# Minibinder changes against a DUF3291 domain-containing protein

Target, a DUF3291 domain-containing protein: MPTLGWITPHPAPANTRVYVMASRFELKSLSDVPKFLVHSLRSWSQVKTARGVYGASLVAQPLRRTFFTLSAWQDRDTLFAYAKTDPHLTSMRASRAACRRSTFVYWEADSAELPISWDEAKRRLDAKAREDAAQSGHAA

Starting binder: DVKIIFRLFFGGDDPNFERLYRKFKRTGSPDAKEELKSYLDDNFFKGYSEEEKKVVLKAFFLL

The two are predicted to dock like this:
């Protein structure tokens, strides 16, 4: 169940392609959780007013040290403009050291597929994580 | 934000906690902080480890 259900800051036009991002952050320790959680909520406040955002949702499992994000955007450029803007930029820098593992996946969808289901987002995150492990961890 | 964090840890809303939290934020008093902690201890921390309680309290106090 999402901790913050799907919001639609700007409705996507009908019959339009949208750019979707999902992420999973796994923290090193419980002591990292409070700051990460507060930063996540600040980024959430930022996303509500971000240009070109069509949807967003968040799942937080702080006692399991795991956080998920999901968002849909007009295009790749609008997503990365948001990501490079404070407070999100500062939050990501502070949070990167706290993560044992981060998984990011991106895809395009039709606007008719919004809101993106968490079942689909998690399937894509799991596949990406397996891909990442195979590429970095392949040994004899 | 206080409602979100509360739902995250405890699964619902609690107007009494929100009132105590706002009192703590408004006054900053050690007594208000202790009342908040005691309220969580009495009503919501069942089954939480000491480390988990610290995580929850830290999250509320960082807001």
């Amino acid at each position: 169940m999402p901790t913050l259900g799907w919001i639609t800051p700007h409705p996507a036009p009908a019959n339009t392609r949208v750019y979707v991002m999902a992420s999973r952050f796994e923290l090193k320790s419980l002591s990292d959780v409070p700051k990460f959680l507060v930063h996540s909520l600040r980024s959430w406040s930022q996303v509500k007013t971000a240009r070109g955002v069509y949807g967003a949702s968040l799942v937080a499992q702080p006692l399991r040290r795991t956080f998920f994000t999901l968002s849909a955007w007009q295009d790749r450029d609008t997503l990365f403009a948001y990501a490079k803007t404070d407070p999100h930029l500062t939050s990501m820098r502070a949070s990167r050291a706290a993560c044992r593992r981060s998984t990011f996946v991106y895809w395009e969808a039709d606007s008719a597929e919004l809101p993106i289901s968490w079942d689909e987002a998690k399937r894509r995150l799991d596949a990406k994580a397996r891909e990442d492990a195979a590429q970095s961890g392949h040994a004899a | 934000d206080v409602k979100i964090i509360f739902r995250l840890f405890f699964g619902g809303d609690d107007p009494n906690f929100e009132r105590l939290y706002r009192k703590f934020k408004r006054t900053g008093s050690p007594d208000a902080k202790e009342e908040l902690k005691s309220y969580l201890d009495d009503n919501f921390f069942k089954g939480y480890s000491e480390e988990e309680k610290k995580v929850v309290l830290k999250a509320f106090f960082l807001l």

All structures and binding outcomes here were computed, and none was checked by experiment.

## Step 1: V55A

The binder was altered by V55A, and its predicted grip on the target loosened. Val55, in binder helix 4, had rested against the target's Leu30, Val33 and Pro34, whereas alanine reached only Pro34. In this background, the lost hydrophobic contact probably mattered. The starting design remained the reference, the best so far.

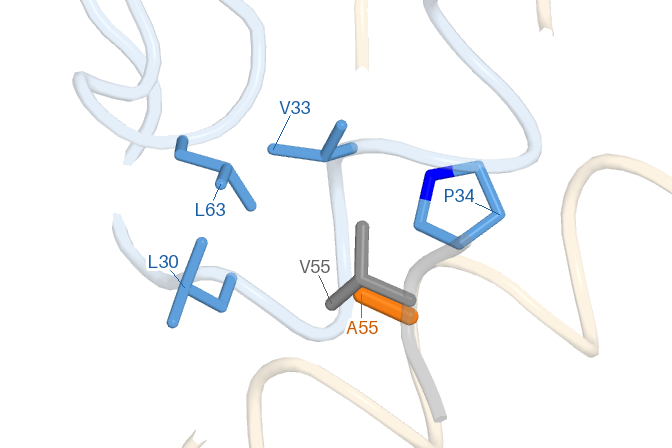
V55A beside target Leu30, Val33, Pro34 and Leu63, with the old side chain gray, the new one orange and target residues blue. In every panel, a dashed line is a polar contact in that particular model; the text follows the consensus of the predictions, so the two can differ.

## Step 2: L8I

The short version for L8I: likely better binding. Leu8, in binder helix 1, had touched the target's Thr3, Leu37, Ala60 and Pro62. Isoleucine kept Thr3 and Pro62 in this model, while the binder's Ile4 gained target Leu41. The branched side chain may have seated the helix differently without giving up hydrophobic character. This variant became the reference.

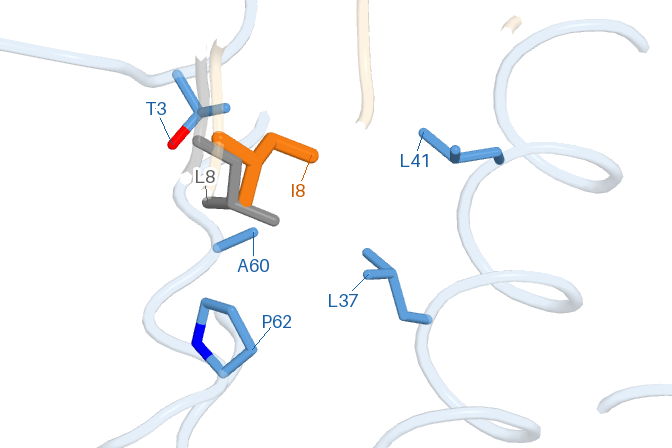
L8I with target Thr3, Leu37, Leu41, Ala60 and Pro62.

## Step 3: L62Q

When L62Q was introduced into the reference, predicted binding weakened. Leu62, near the end of binder helix 4, had lain against target Pro34 and Lys35. Glutamine kept Pro34 and hydrogen-bonded to the Lys35 backbone, which apparently did not repay the loss of leucine's nonpolar surface. Leu62 stayed.

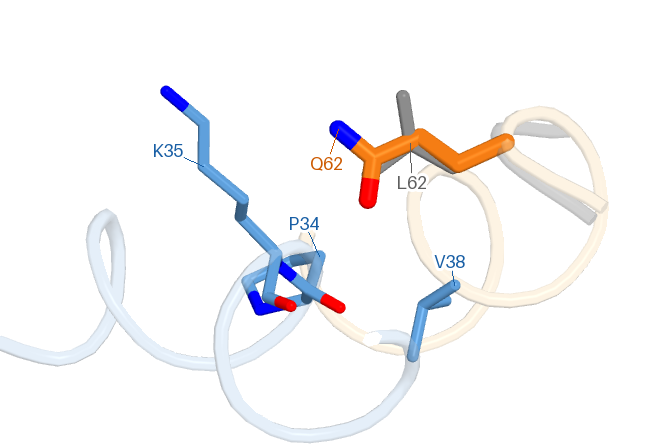
L62Q with target Pro34, Lys35 and Val38.

## Step 4: I5R

Once I5R was introduced, the design was predicted to be a far weaker binder. Ile5, in binder helix 1, had contacted target Leu41, but the arginine variant could not be placed reliably on the target. A long, charged side chain probably suited this hydrophobic spot poorly. The change was dropped.

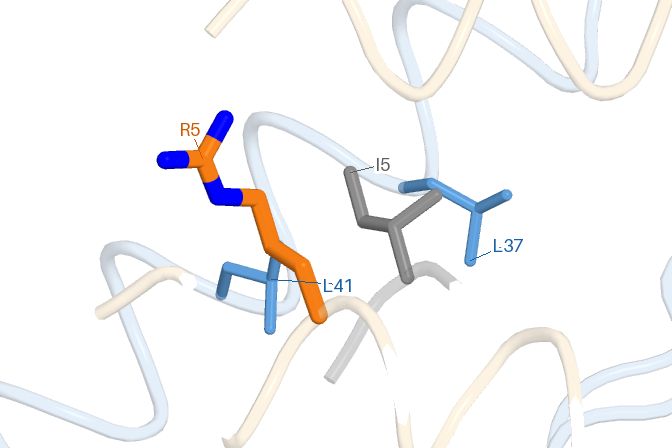
I5R with target Leu37 and Leu41.

## Step 5: F9L

Where F9L was made, computed affinity fell steeply. Phe9, in binder helix 1, had spanned target Leu37, Pro62 and Leu63, and leucine held only Pro62. Hydrophobicity alone seemed insufficient without the reach and flat face of the ring. Phe9 was retained.

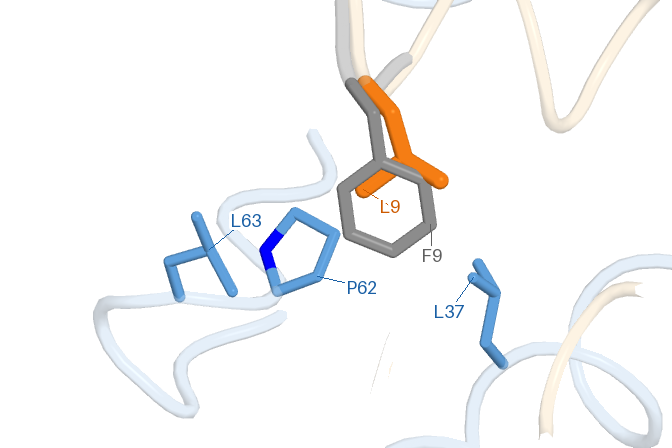
F9L with target Leu37, Pro62 and Leu63.

## Step 6: I5K

By the model's reckoning, the I5K variant was a much weaker binder than the reference. Isoleucine's contact with target Leu41 gave way to an uncertain binding arrangement. As with arginine, the likely cost was pulling a charge out of water and against a nonpolar surface. The reference stood.

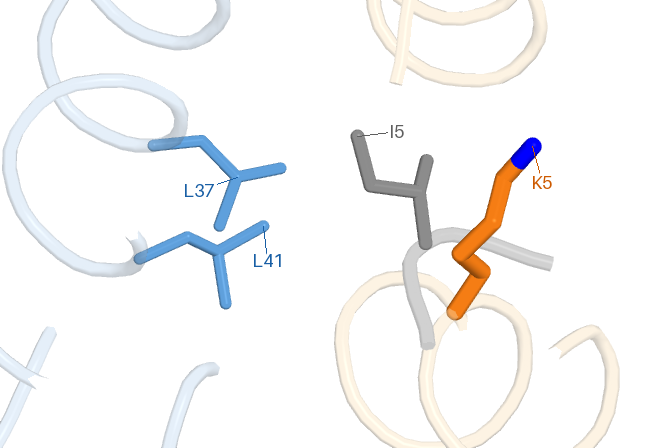
I5K with target Leu37 and Leu41.

## Step 7: Y48R

The binder was altered by Y48R, which loosened its modelled hold. Tyr48, in a binder loop, had touched target Leu63, and so did arginine, so the contacts did not explain the decline. An aromatic ring may simply cover a leucine better than a flexible, charged chain does. Tyr48 stayed.

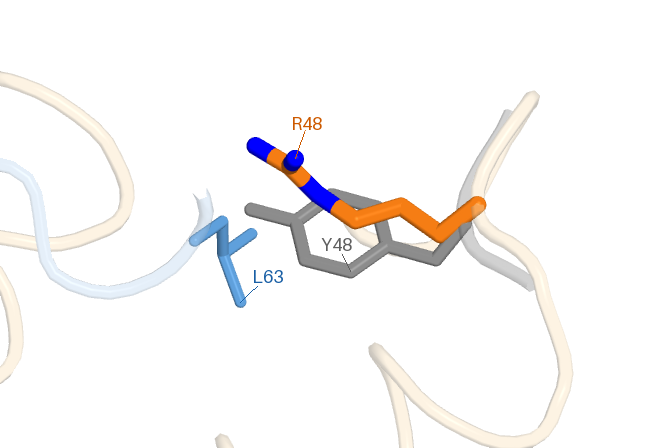
Y48R with target Leu63.

## Step 8: E52F

For E52F, the short version was likely much worse binding. Like the glutamate before it, phenylalanine in binder helix 4 touched target Leu63. However, the binder's Phe9 and Tyr48 both lost that leucine, although its Leu62 gained target Val38. The bulky ring appeared to crowd out useful neighbours, and it was not kept.

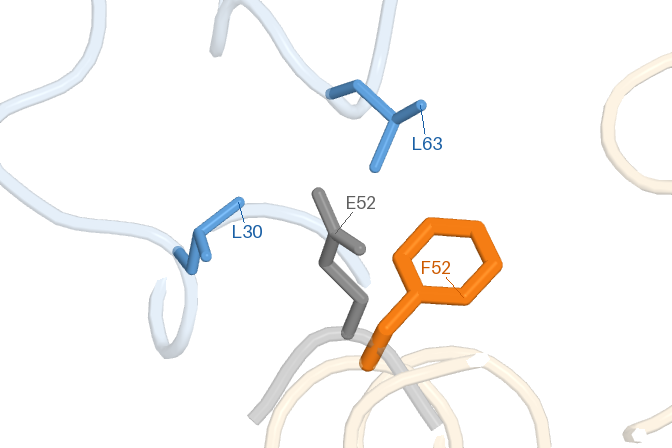
E52F with target Leu30 and Leu63.

## Step 9: V55Q

With V55Q introduced into the reference, binding was predicted to weaken. The binder's Val55 had contacted target Leu30, Val33, Pro34 and Leu63. Glutamine kept Leu30 and Pro34 and reached Ser31, but lost Val33 and Leu63, while the binder's Glu52 picked up Leu30. A longer, polar side chain probably fitted this nonpolar hollow badly. Valine remained.

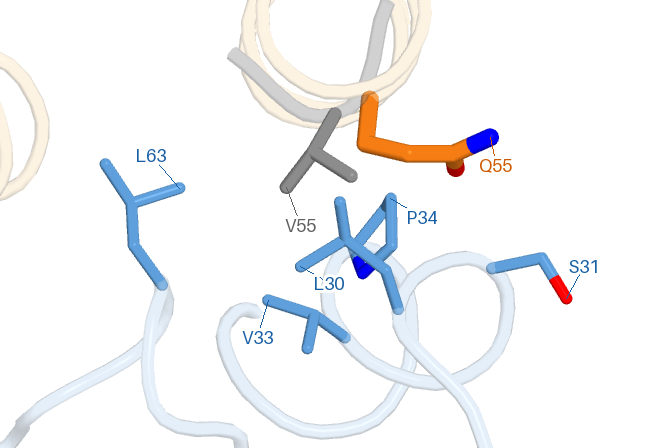
V55Q with target Leu30, Ser31, Val33, Pro34 and Leu63.

## Step 10: E52P

Once E52P was introduced, the design became a weaker binder in the prediction. Proline preserved the contact with target Leu63, and the binder's Leu62 gained target Val38, so no lost contact accounted for the result. Proline restricts the backbone and lacks an amide hydrogen, which may have disturbed helix 4. The change was set aside.

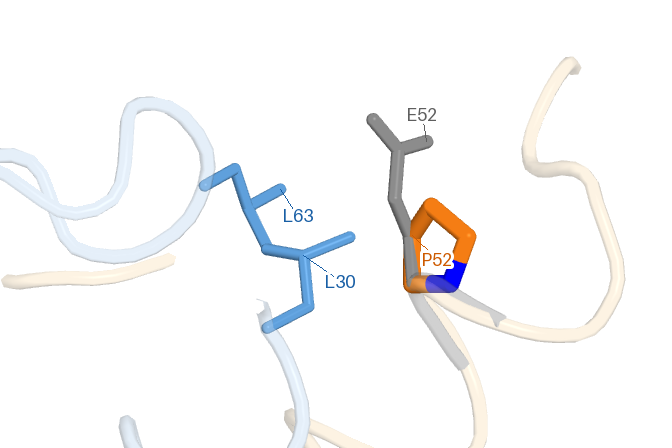
E52P with target Leu30 and Leu63.

## Step 11: I8K

Where I8K was made, expected affinity dropped sharply. The binder's Ile8 had sat against target Thr3 and Pro62, while the lysine variant found no dependable position on the target. This largely nonpolar site presumably offered nothing to offset a buried charge. Ile8 was retained.

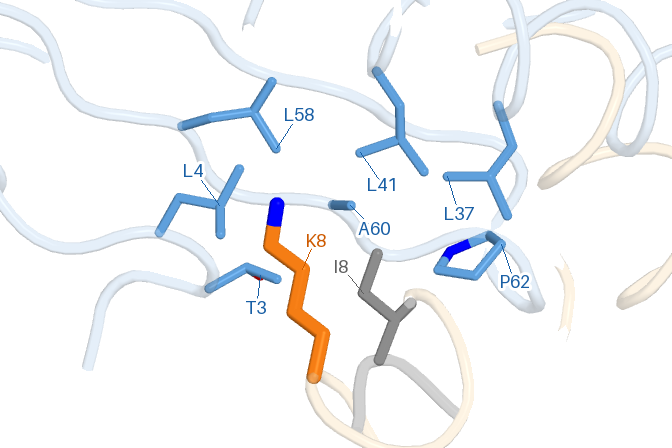
I8K laid onto the earlier design's pose, with target Thr3, Leu4, Leu37, Leu41, Leu58, Ala60 and Pro62.

## Step 12: A59T

By the model's reckoning, the A59T variant was a stronger binder than the reference. Ala59, in binder helix 4, had touched only target Pro34. Threonine kept that contact and extended to Leu37, plausibly filling space that alanine had left empty. The new reference carried L8I and A59T.

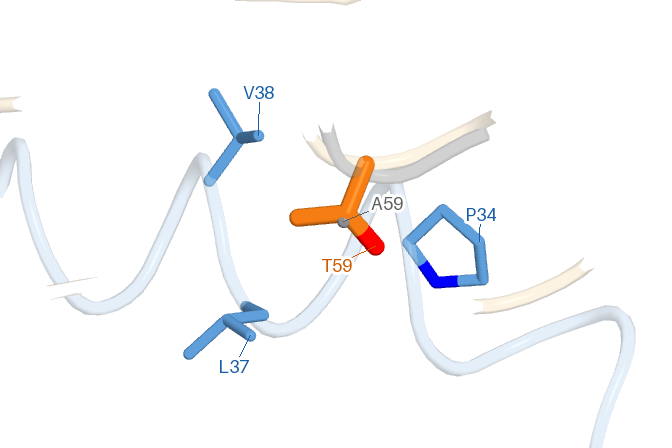
A59T with target Pro34, Leu37 and Val38.

## Step 13: I5V

The binder was altered by I5V, and its computed grip tightened. Its Ile5 had leaned on target Leu41, which valine only grazed, so added contact was not the explanation. A shorter side chain that stayed nonpolar may have let helix 1 settle more comfortably. I5V joined L8I and A59T in the reference.

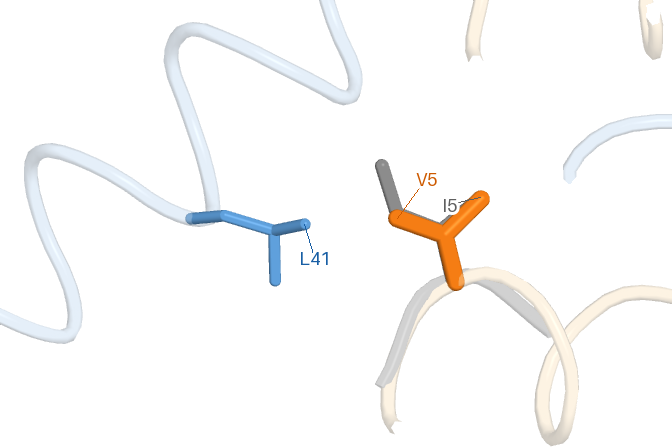
I5V with target Leu41.

## Step 14: E52Q

The short version for E52Q: likely no change in binding. Glutamine touched target Leu63 just as the binder's glutamate had. Their similar size and shape suggested that these mattered more here than the negative charge. The reference kept Glu52.

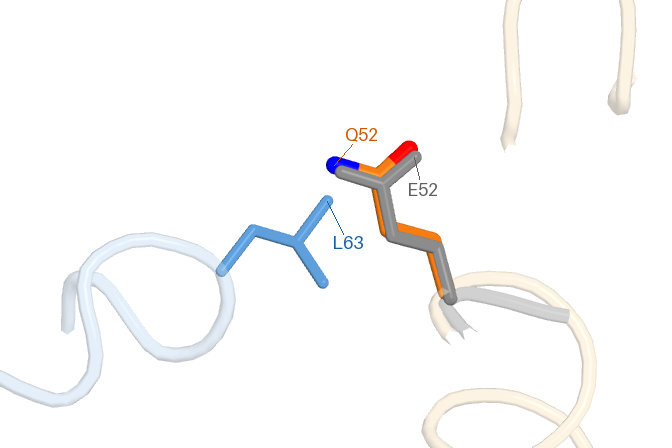
E52Q with target Leu63.

## Step 15: V55A

When V55A was introduced into the current reference, predicted binding was essentially unchanged. The binder again kept target Pro34 at this position while giving up Leu30 and Val33, and this time Leu63 too. Unlike in step 1, L8I, A59T and I5V were present. They may have made the interface less dependent on valine, though no variant showed which was responsible. Val55 stayed.

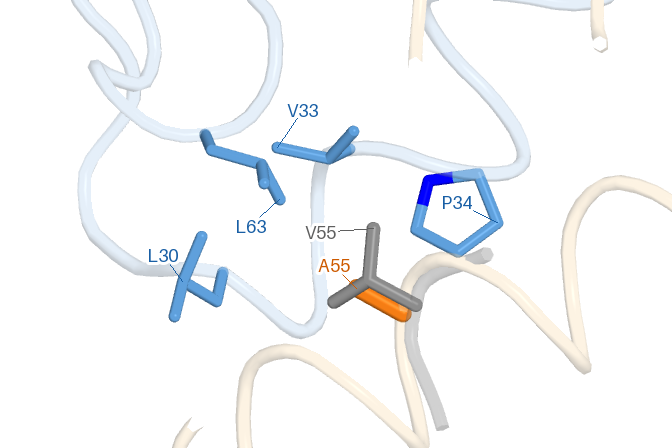
V55A with target Leu30, Val33, Pro34 and Leu63.

## Step 16: F9H

Once F9H was introduced, the design was modelled as a weaker binder. Histidine retained target Pro62 and Leu63 but lost Phe9's contact with Leu37. Its smaller, more polar ring seemed only a partial substitute. Leucine had also missed Leu37, which suggested that this site needed phenylalanine's full span. The change was dropped.

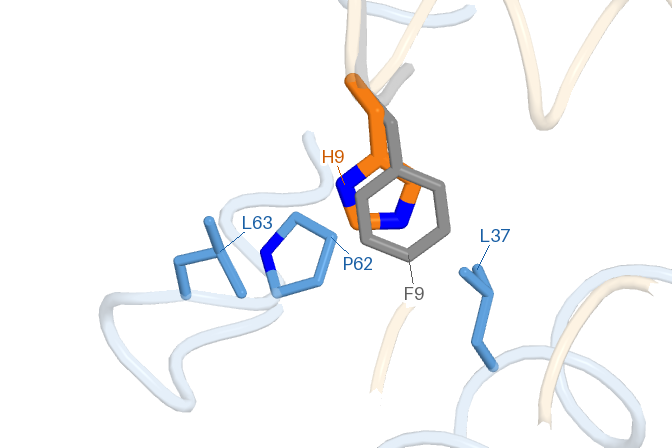
F9H with target Leu37, Pro62 and Leu63.

## Step 17: R22A

Where R22A was made, predicted affinity was preserved. Neither arginine nor alanine at this position in binder helix 2 made lasting contact with the target, which probably explained the indifference. The reference was left as it was.

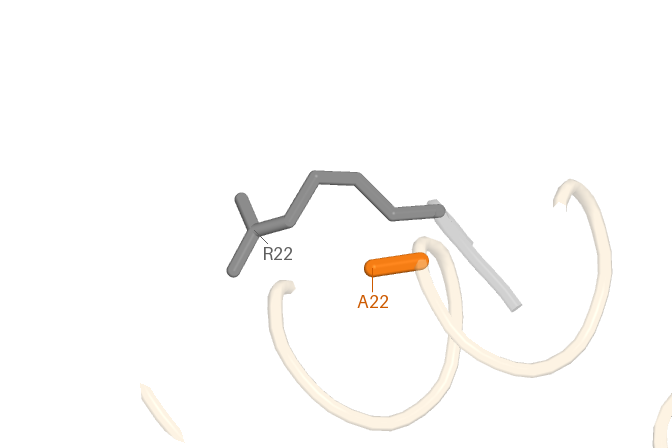
R22A, with no target residue near enough to be drawn.

## Step 18: I8N

By the model's reckoning, the I8N variant bound far more weakly than the reference. In the current reference, the binder's Ile8 nestled among target Thr3, Leu37, Ala60 and Pro62. With asparagine, the model could not settle on how the proteins met. A short, polar amide was probably a poor filler for this mostly hydrophobic pocket. Isoleucine remained.

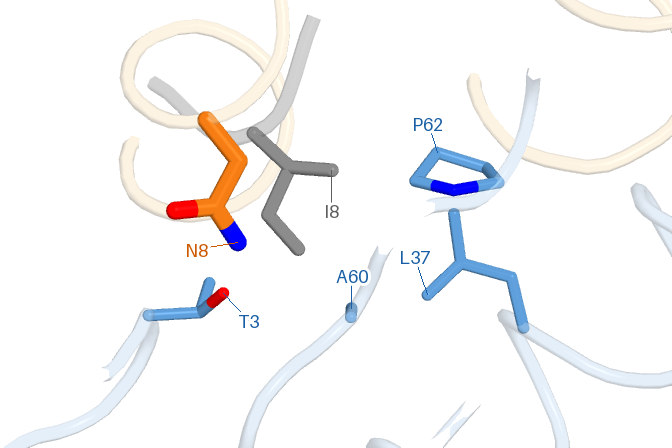
I8N laid onto the earlier design's pose, with target Thr3, Leu37, Ala60 and Pro62.

## Step 19: I8Q

The binder was altered by I8Q, and its predicted hold loosened. Glutamine hydrogen-bonded to target Thr3 and the Ala60 backbone, and still touched Ala60 and Pro62. It lost isoleucine's contact with Leu37, however, and the binder's Ile4 lost target Leu41. The hydrogen bonds may have softened the penalty relative to asparagine, but apparently could not replace hydrophobic packing. The change was not kept.

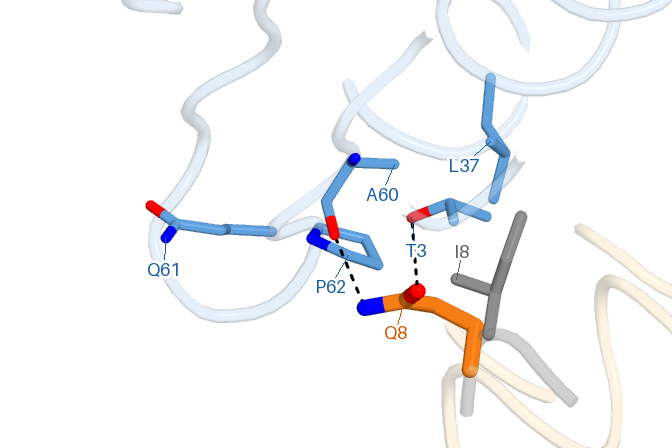
I8Q with target Thr3, Leu37, Ala60, Gln61 and Pro62.

## The final design

The best design came from step 13 and combined I5V, L8I and A59T. It was predicted to bind far better than the starting design, with a confidently modelled interface.

Final binder: DVKIVFRIFFGGDDPNFERLYRKFKRTGSPDAKEELKSYLDDNFFKGYSEEEKKVVLKTFFLL

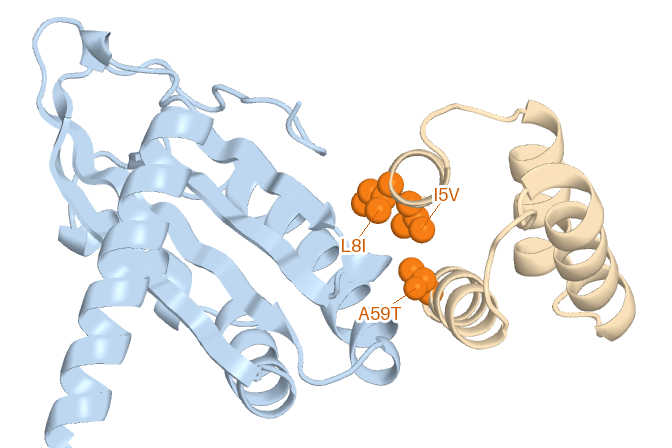
The whole final complex, with the target pale blue, the binder pale orange and side chains that differ from the start as orange spheres.

## What this target wants from a binder

The predictions favored closely fitted, mostly nonpolar side chains on binder helices 1 and 4. On helix 1, they preferred isoleucine at position 8, among target Thr3, Leu37, Ala60 and Pro62, and phenylalanine at position 9, across Leu37, Pro62 and Leu63. Position 5 did best with valine, small and nonpolar. The binder's Ile4 also met target Leu4 and Leu41, but was never varied.

Helix 4 covered the surface around target Pro34. There the predictions favored threonine over alanine at position 59, reaching target Leu37, and leucine over glutamine at position 62. Position 55 suited valine, with alanine tolerated only in the improved background. Beside target Leu63, they favored tyrosine at binder position 48 and either glutamate or glutamine at 52.

The predictions disfavored positive charge at binder positions 5, 8 and 48, polar amides at 8, 55 and 62, smaller side chains at 9, and a bulky ring or proline at 52. Wherever new hydrogen bonds to the target came at the expense of a hydrophobic side chain, predicted binding declined.